The target, an orphan protein from Pseudoalteromonas or possibly one domain of it: MLIGAFLLWLPLSGHAHQLKAALSTVVVNETSSELELTHRYYLHDVEHAVAHLFGDEADIFSDRTAQNKFAEYVHAHIRLKQPNGQLLTLRNAGARIHKPFFFVYQQSTLPDDTARLSMQNTVLRDVWCAQVNMVNFKVHNTTRSLHFDGNDDWLSVNLEP

The starting design, a 63-residue minibinder: SFERLEKILRAEFPPEEAEILLDYIKENGFDAPEDSDDPDIMELGFEMLVVLYPSGFLEELNQ

Folding the sequences together gives this model.
């Protein structure tokens, strides 16, 4: 009697969405007249990145210093500018863990002209070359997106309604 | 189109998760899962974007 190994081969479809990815949102706070940026990273990716970037003793969940180091790293790898080339000042507005994510917050004074912005986002792309950083600009009741992968440097988004 | 979104989600997610996403999107819009106060929905919303990225669906929405 031949009992076949019917379980030796299983397709990986349906569970193979394994991009190294992050999501950022950019919104306008009308009350404060500021841009607010929220960056989401998988907590386990941050743990690996902190170990790689800052050394083996970083325990991201219990070590506020390691959390702050990662937030500063994010801050240094994201830039935003106006069409005239003027950089916006992105202020570090803190970080928070809410499993399964590590959140990093930034704020900027809202520029006079938001019709078109340019962004640079290289976060974790020096750790994983396959990293994709997705950014959703939620301005003027619409969403426009930038997706940073490969050798992307500066990308521009048109935010006019 | 919603039909294409539904086809992708049903192919890539377990049935129960696909139904949660589709029902939430029908009620609240495509962008709502990622912004949800419910951490389980927010996580699914992010996973949805990751799944949709290689399909080109997100680029079509950006038009």

The site centres on target strands bearing hydrophobic Leu23, Phe101, Phe103 and Met134, alongside Arg40, Lys138 and His147. The binder meets it with its third and fourth helices and a loop. All structures and binding changes here are computed, and none is confirmed by measurement.

Each trial mutates the reference, the best design so far. Mutated residues are always the binder's, and their contact partners the target's.

The first trial changes alanine 11 to lysine, glutamate 34 to alanine and serine 36 to glycine. Only loop residue Glu34 has steady contacts, including Leu23, Arg40, Asn136 and a salt bridge to Lys138. Is the variant a stronger predicted binder? No, weaker. Ala34 keeps just the backbone hydrogen bond to Arg40, so the missing carboxylate is a plausible cause.

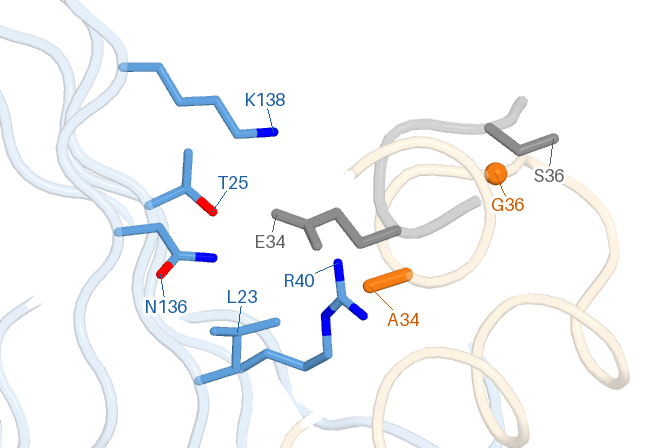
Glutamate 34 to alanine and serine 36 to glycine near target Arg40, Asn136 and Lys138, with old side chains gray, new ones orange and target residues blue. Dashes in these pictures mark polar contacts in a single prediction; the text goes by what most predictions agree on, which may be fewer bonds.

In the same loop, Asp35 pairs with Lys138. Does aspartate 35 to proline, with serine 36 to glycine, weaken or strengthen predicted binding? It weakens it greatly. Pro35 rests on Phe103, but the salt bridge goes, as do Glu34's hydrogen bonds to Arg40 and Asn136. Together the mutations may reshape the loop unfavorably.

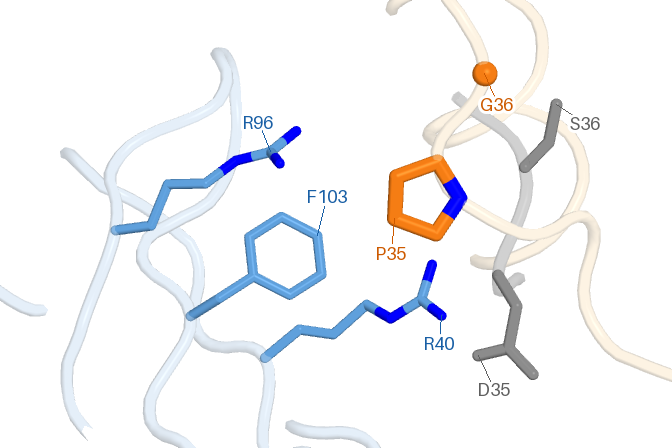
Aspartate 35 to proline and serine 36 to glycine, near target Arg40 and Phe103.

Now aspartate 35 to proline comes with lysine 26 to arginine in helix 2 and glycine 45 to phenylalanine in helix 3, both at positions without steady contacts. Is it true that predicted binding is unaffected? No, it rises, and this becomes the reference. The binder shifts: Phe45 lies against Leu23, Pro35 meets His98 and Phe103, and binder Asp31 bridges to Lys138. Added hydrophobic contact may outweigh Glu34's lost hydrogen bonds, though no mutation is tested alone.

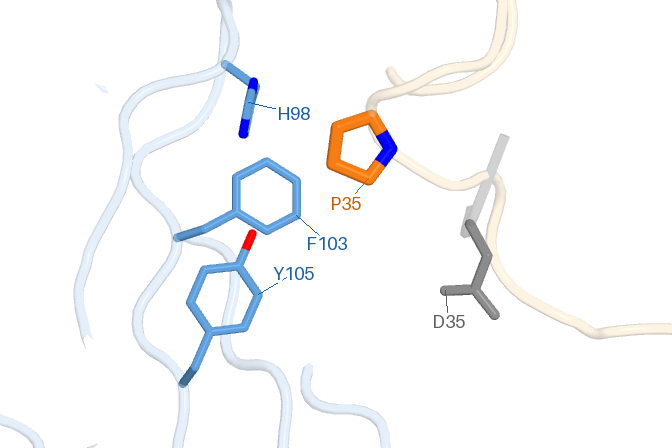
Aspartate 35 to proline, beside target His98, Phe103 and Tyr105.

Loop residue Ala32 grazes Leu23, and Met42 in helix 3 brushes Phe101 and Phe103. With alanine 32 to proline and methionine 42 to serine, is predicted binding worse than the reference's? Yes, far worse. The complex cannot be modelled reliably; a stiffer loop or lost hydrophobic bulk could be responsible.

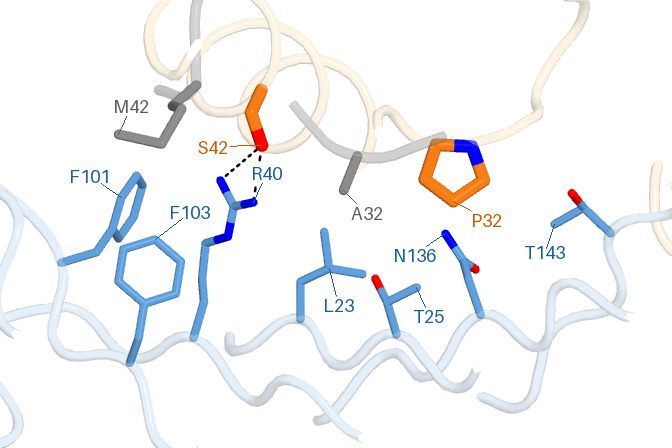
Alanine 32 to proline and methionine 42 to serine, near target Leu23, Phe101 and Phe103.

On helix 3, Glu43 leans on Pro100 and Glu47 on His17. What word describes the predicted effect of glutamate 43 to serine plus glutamate 47 to tyrosine? Decline, and a steep one. Ser43 hardly reaches Pro100 and Tyr47 finds no lasting partner, suggesting that the glutamates fit this edge better.

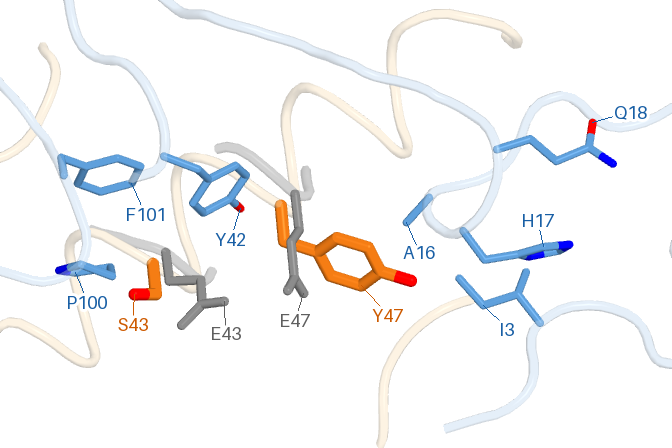
Glutamate 43 to serine and glutamate 47 to tyrosine, near target His17 and Pro100.

Loop residue Phe30 skims Asn136 and Thr143, Leu49 in helix 3 covers Leu23 and Met134, and Leu58 in helix 4 touches His147. Do phenylalanine 30 to histidine, leucine 49 to tyrosine and leucine 58 to histidine make a stronger predicted binder? No, a much weaker one, with no dependable placement. Polar rings may suit these hydrophobic positions poorly.

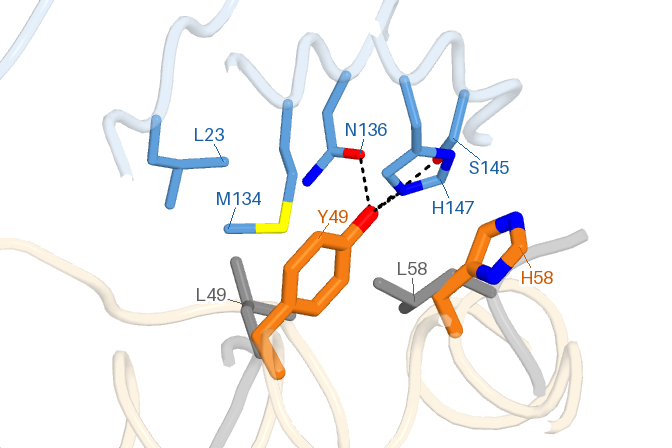
Leucine 49 to tyrosine and leucine 58 to histidine, near target Leu23, Met134 and His147.

Phe46 in helix 3 nestles among Ala21, Ala22, Leu23, Tyr42 and Phe101, while Asn62 in helix 4 touches Arg144 and hydrogen-bonds to Ser145's backbone. Does phenylalanine 46 to tryptophan, with asparagine 62 to valine, weaken or strengthen modelled binding? It weakens it sharply, leaving the arrangement uncertain. Tryptophan may crowd the pocket, and valine's side chain cannot hydrogen-bond.

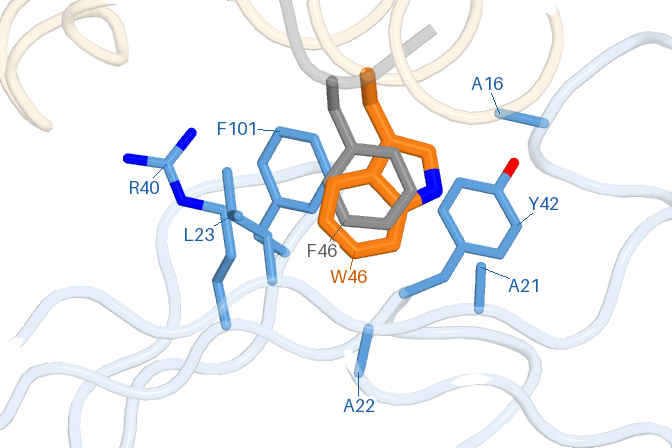
Phenylalanine 46 to tryptophan, among target Ala21, Leu23, Tyr42 and Phe101.

The next trial changes phenylalanine 46 to aspartate in that pocket, leucine 49 to methionine over Leu23 and Met134, and leucine 58 to phenylalanine beside His147. Is predicted binding unaffected? No, it drops steeply, and no trustworthy complex emerges. Burying a charge is generally costly, but the three effects cannot be separated here.

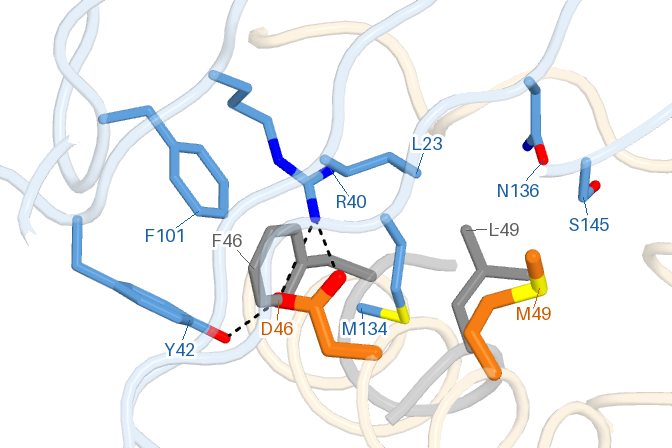
Phenylalanine 46 to aspartate and leucine 49 to methionine, near target Leu23, Phe101 and Met134.

Near Leu58 and its partner His147, Leu61 lightly touches Thr143 and Arg144. With leucine 58 to alanine and leucine 61 to methionine, is the variant expected to bind worse? Yes, much worse, and its position is unresolved. The leucines may help seat helix 4.

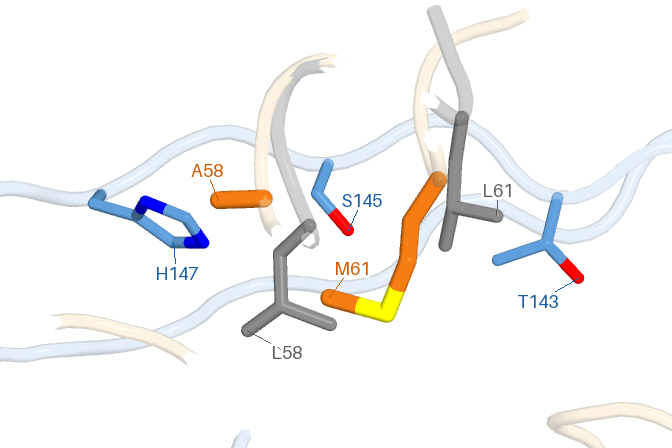
Leucine 58 to alanine and leucine 61 to methionine, near target Thr143, Ser145 and His147.

What is predicted for leucine 58 to phenylalanine alone, still beside His147? Decline, a large one, without a credible docking. Since the ring is also hydrophobic, shape probably matters here.

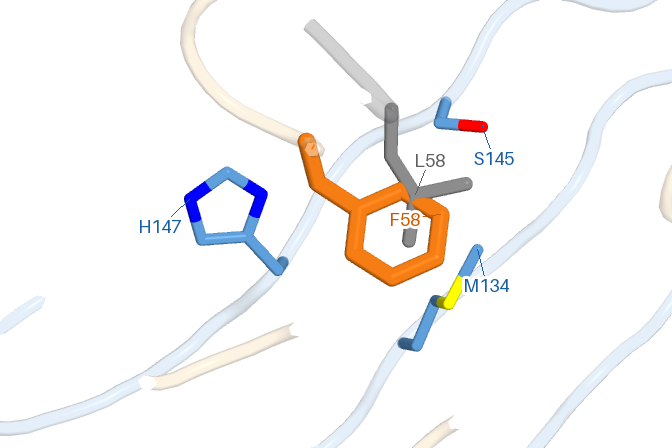
Leucine 58 to phenylalanine, near target Met134, Ser145 and His147.

Ala32 grazes Leu23, Glu47 touches His17, and Leu58 meets His147. Do alanine 32 to phenylalanine, glutamate 47 to aspartate and leucine 58 to asparagine give a stronger predicted binder? No, a far weaker one. Asp47 gains Leu19 and a hydrogen bond to Tyr42, but Phe32 has no steady partner and Asn58 only brushes Ser145. The binder shifts and its loop loses contacts with Lys138, Arg40 and Phe103, which may outweigh the gains.

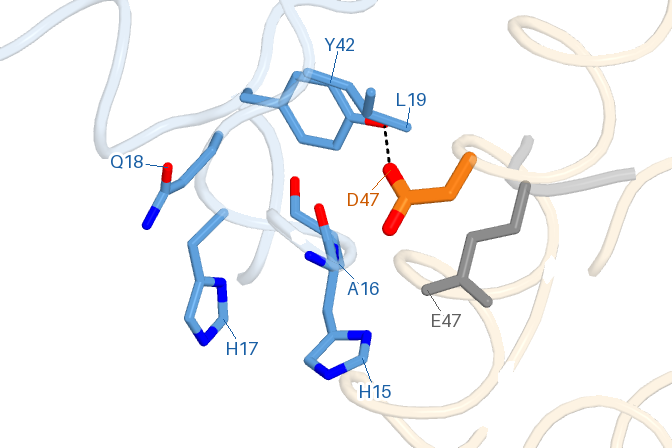
Glutamate 47 to aspartate, near target His17, Leu19 and Tyr42.

Leu61 has only glancing contact with Thr143 and Arg144. Does leucine 61 to proline weaken or strengthen predicted binding? It weakens it severely, and the placement becomes unreliable. Proline lacks a backbone amide hydrogen and probably distorts helix 4.

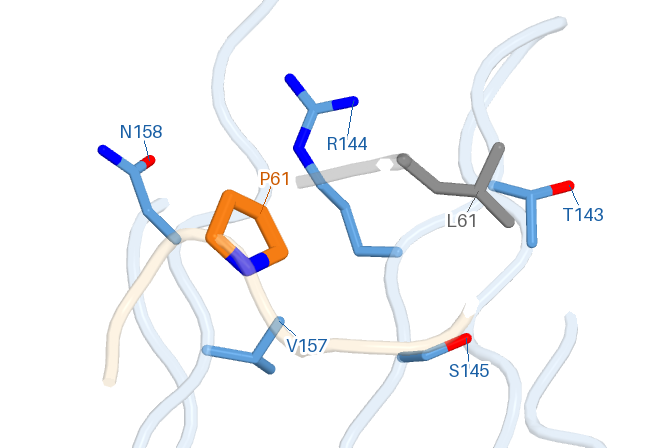
Leucine 61 to proline, near target Thr143, Arg144 and Ser145.

Ser36 has no steady partner, and Glu59 in helix 4 just reaches His147. Would serine 36 to glycine with glutamate 59 to aspartate leave predicted binding unaffected? No, it rises, and both join the reference. Asp59 hydrogen-bonds to His147, perhaps because a shorter side chain positions the carboxylate better. Gly36 makes no steady contact, and its share is unknown.

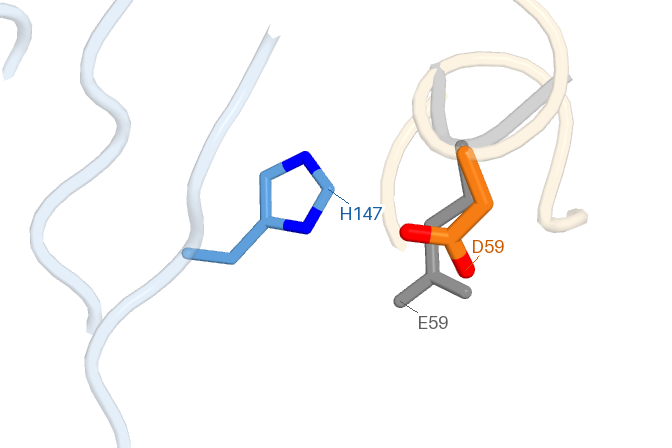
Glutamate 59 to aspartate, beside target His147.

Leu49 still covers Leu23 and Met134. With leucine 49 to methionine alone, is predicted binding worse? No, it is better, and the mutation is kept. Met49 has the same partners, while Phe46 gains packing against Arg40, Tyr53 against Asp149, and Leu58 against Met134. A flexible, unbranched chain may let its neighbors settle closer. The earlier decline involving this mutation therefore probably came from its companions.

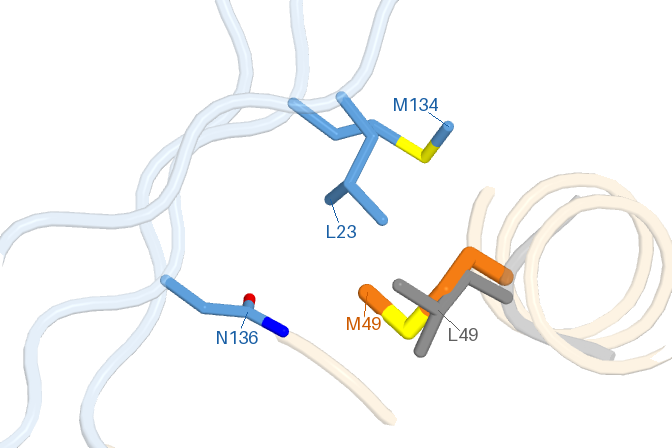
Leucine 49 to methionine, near target Leu23, Met134 and Asn136.

Phe46's pocket now includes Ala16 and Arg40, and Met49 lies on Leu23 and Met134. What word fits the prediction for phenylalanine 46 to glutamate plus methionine 49 to histidine? Decline, by a wide margin, with no reliable bound structure. Both put polar groups against largely hydrophobic surface, a likely penalty.

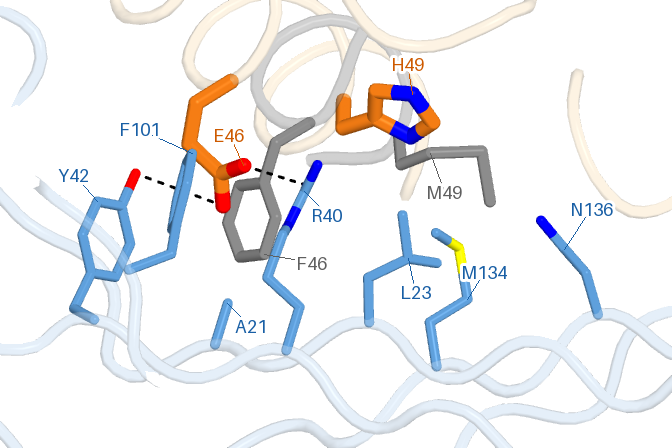
Phenylalanine 46 to glutamate and methionine 49 to histidine, near target Leu23, Phe101 and Met134.

Met49 and Leu58 both press on Met134. Does methionine 49 to phenylalanine, with leucine 58 to isoleucine, make a stronger predicted binder? No, a much weaker one. Phe49 keeps its partners and adds Asn136, but Ile58 leaves Met134, and Phe46 loses Arg40. The new shapes appear to disturb the packing.

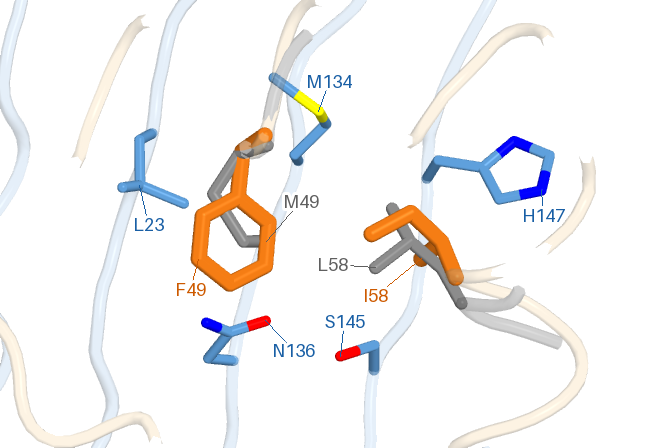
Methionine 49 to phenylalanine and leucine 58 to isoleucine, near target Leu23, Met134 and His147.

Phe30 now rests on Thr143, and Leu61 forms a backbone hydrogen bond with Arg144. Do phenylalanine 30 to tyrosine and leucine 61 to tyrosine weaken or strengthen predicted binding? They weaken it greatly. Both tyrosines merely skim the target, and Leu58 and Asn62 lose packing, so the added bulk may displace helix 4.

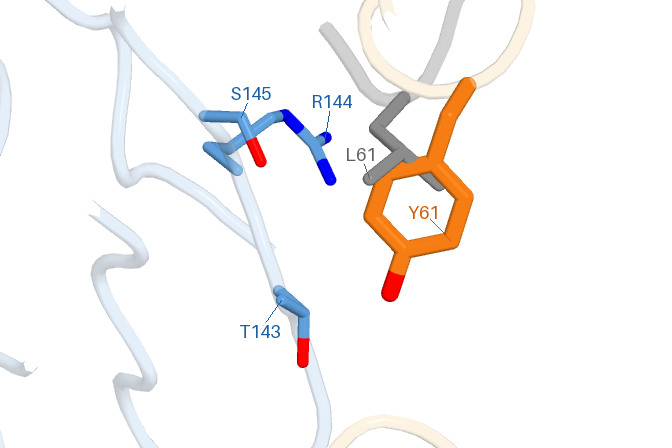
Leucine 61 to tyrosine, near target Thr143, Arg144 and Ser145.

Phe46 fills its pocket, Val50 in helix 3 touches His15, Ala16 and Leu19, and Asp59 bonds to His147. Would phenylalanine 46 to leucine, valine 50 to glutamate and aspartate 59 to alanine leave predicted binding unaffected? No, it falls heavily, and the docking is doubtful. An underfilled pocket, a charge beside Leu19 and a lost hydrogen bond could each contribute.

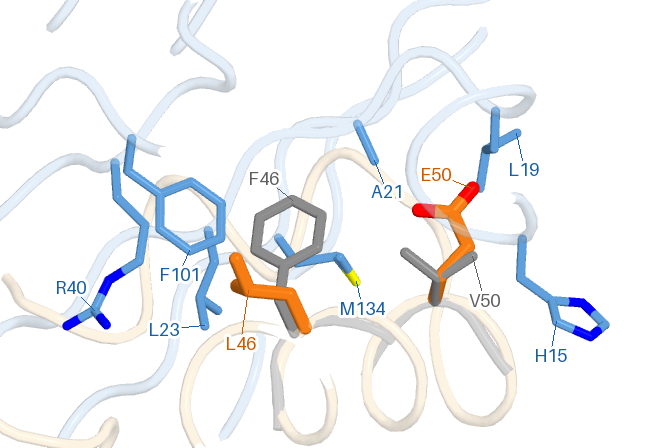
Phenylalanine 46 to leucine and valine 50 to glutamate, near target Leu19, Leu23 and Phe101.

The best design carries Arg26, Pro35, Gly36, Phe45, Met49 and Asp59. It is predicted to bind far better than the start, with a confidently modelled interface: SFERLEKILRAEFPPEEAEILLDYIRENGFDAPEPGDDPDIMELFFEMMVVLYPSGFLDELNQ

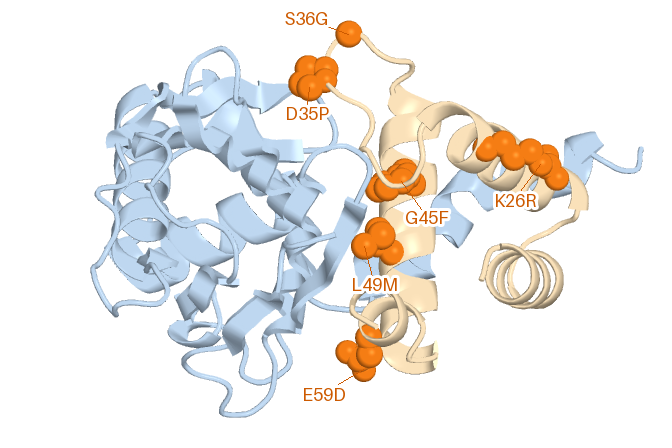
The final complex, with the target pale blue, the binder pale orange and side chains that differ from the start as orange spheres.

The predictions favor a hydrophobic face on helix 3: Phe46 in the pocket by target Leu23, Tyr42 and Phe101, Phe45 on Leu23, flexible Met49 across Leu23 and Met134, and Val50 by Leu19. On helix 4 they favor leucines at 58 and 61. Around this core, the binder's Asp31 pairs with Lys138, Pro35 meets His98 and Phe103, Glu43 bonds to His17 and Tyr42, Tyr53 to Asp149, Asp59 to His147, and Asn62 to Ser145's backbone.

They disfavor phenylalanine at 58 and proline at 61, each tested alone. With less certainty, since other mutations came along, they also argue against replacing Phe46, putting rings at 49, adding charge to the hydrophobic face, or making other swaps at 58 and 61.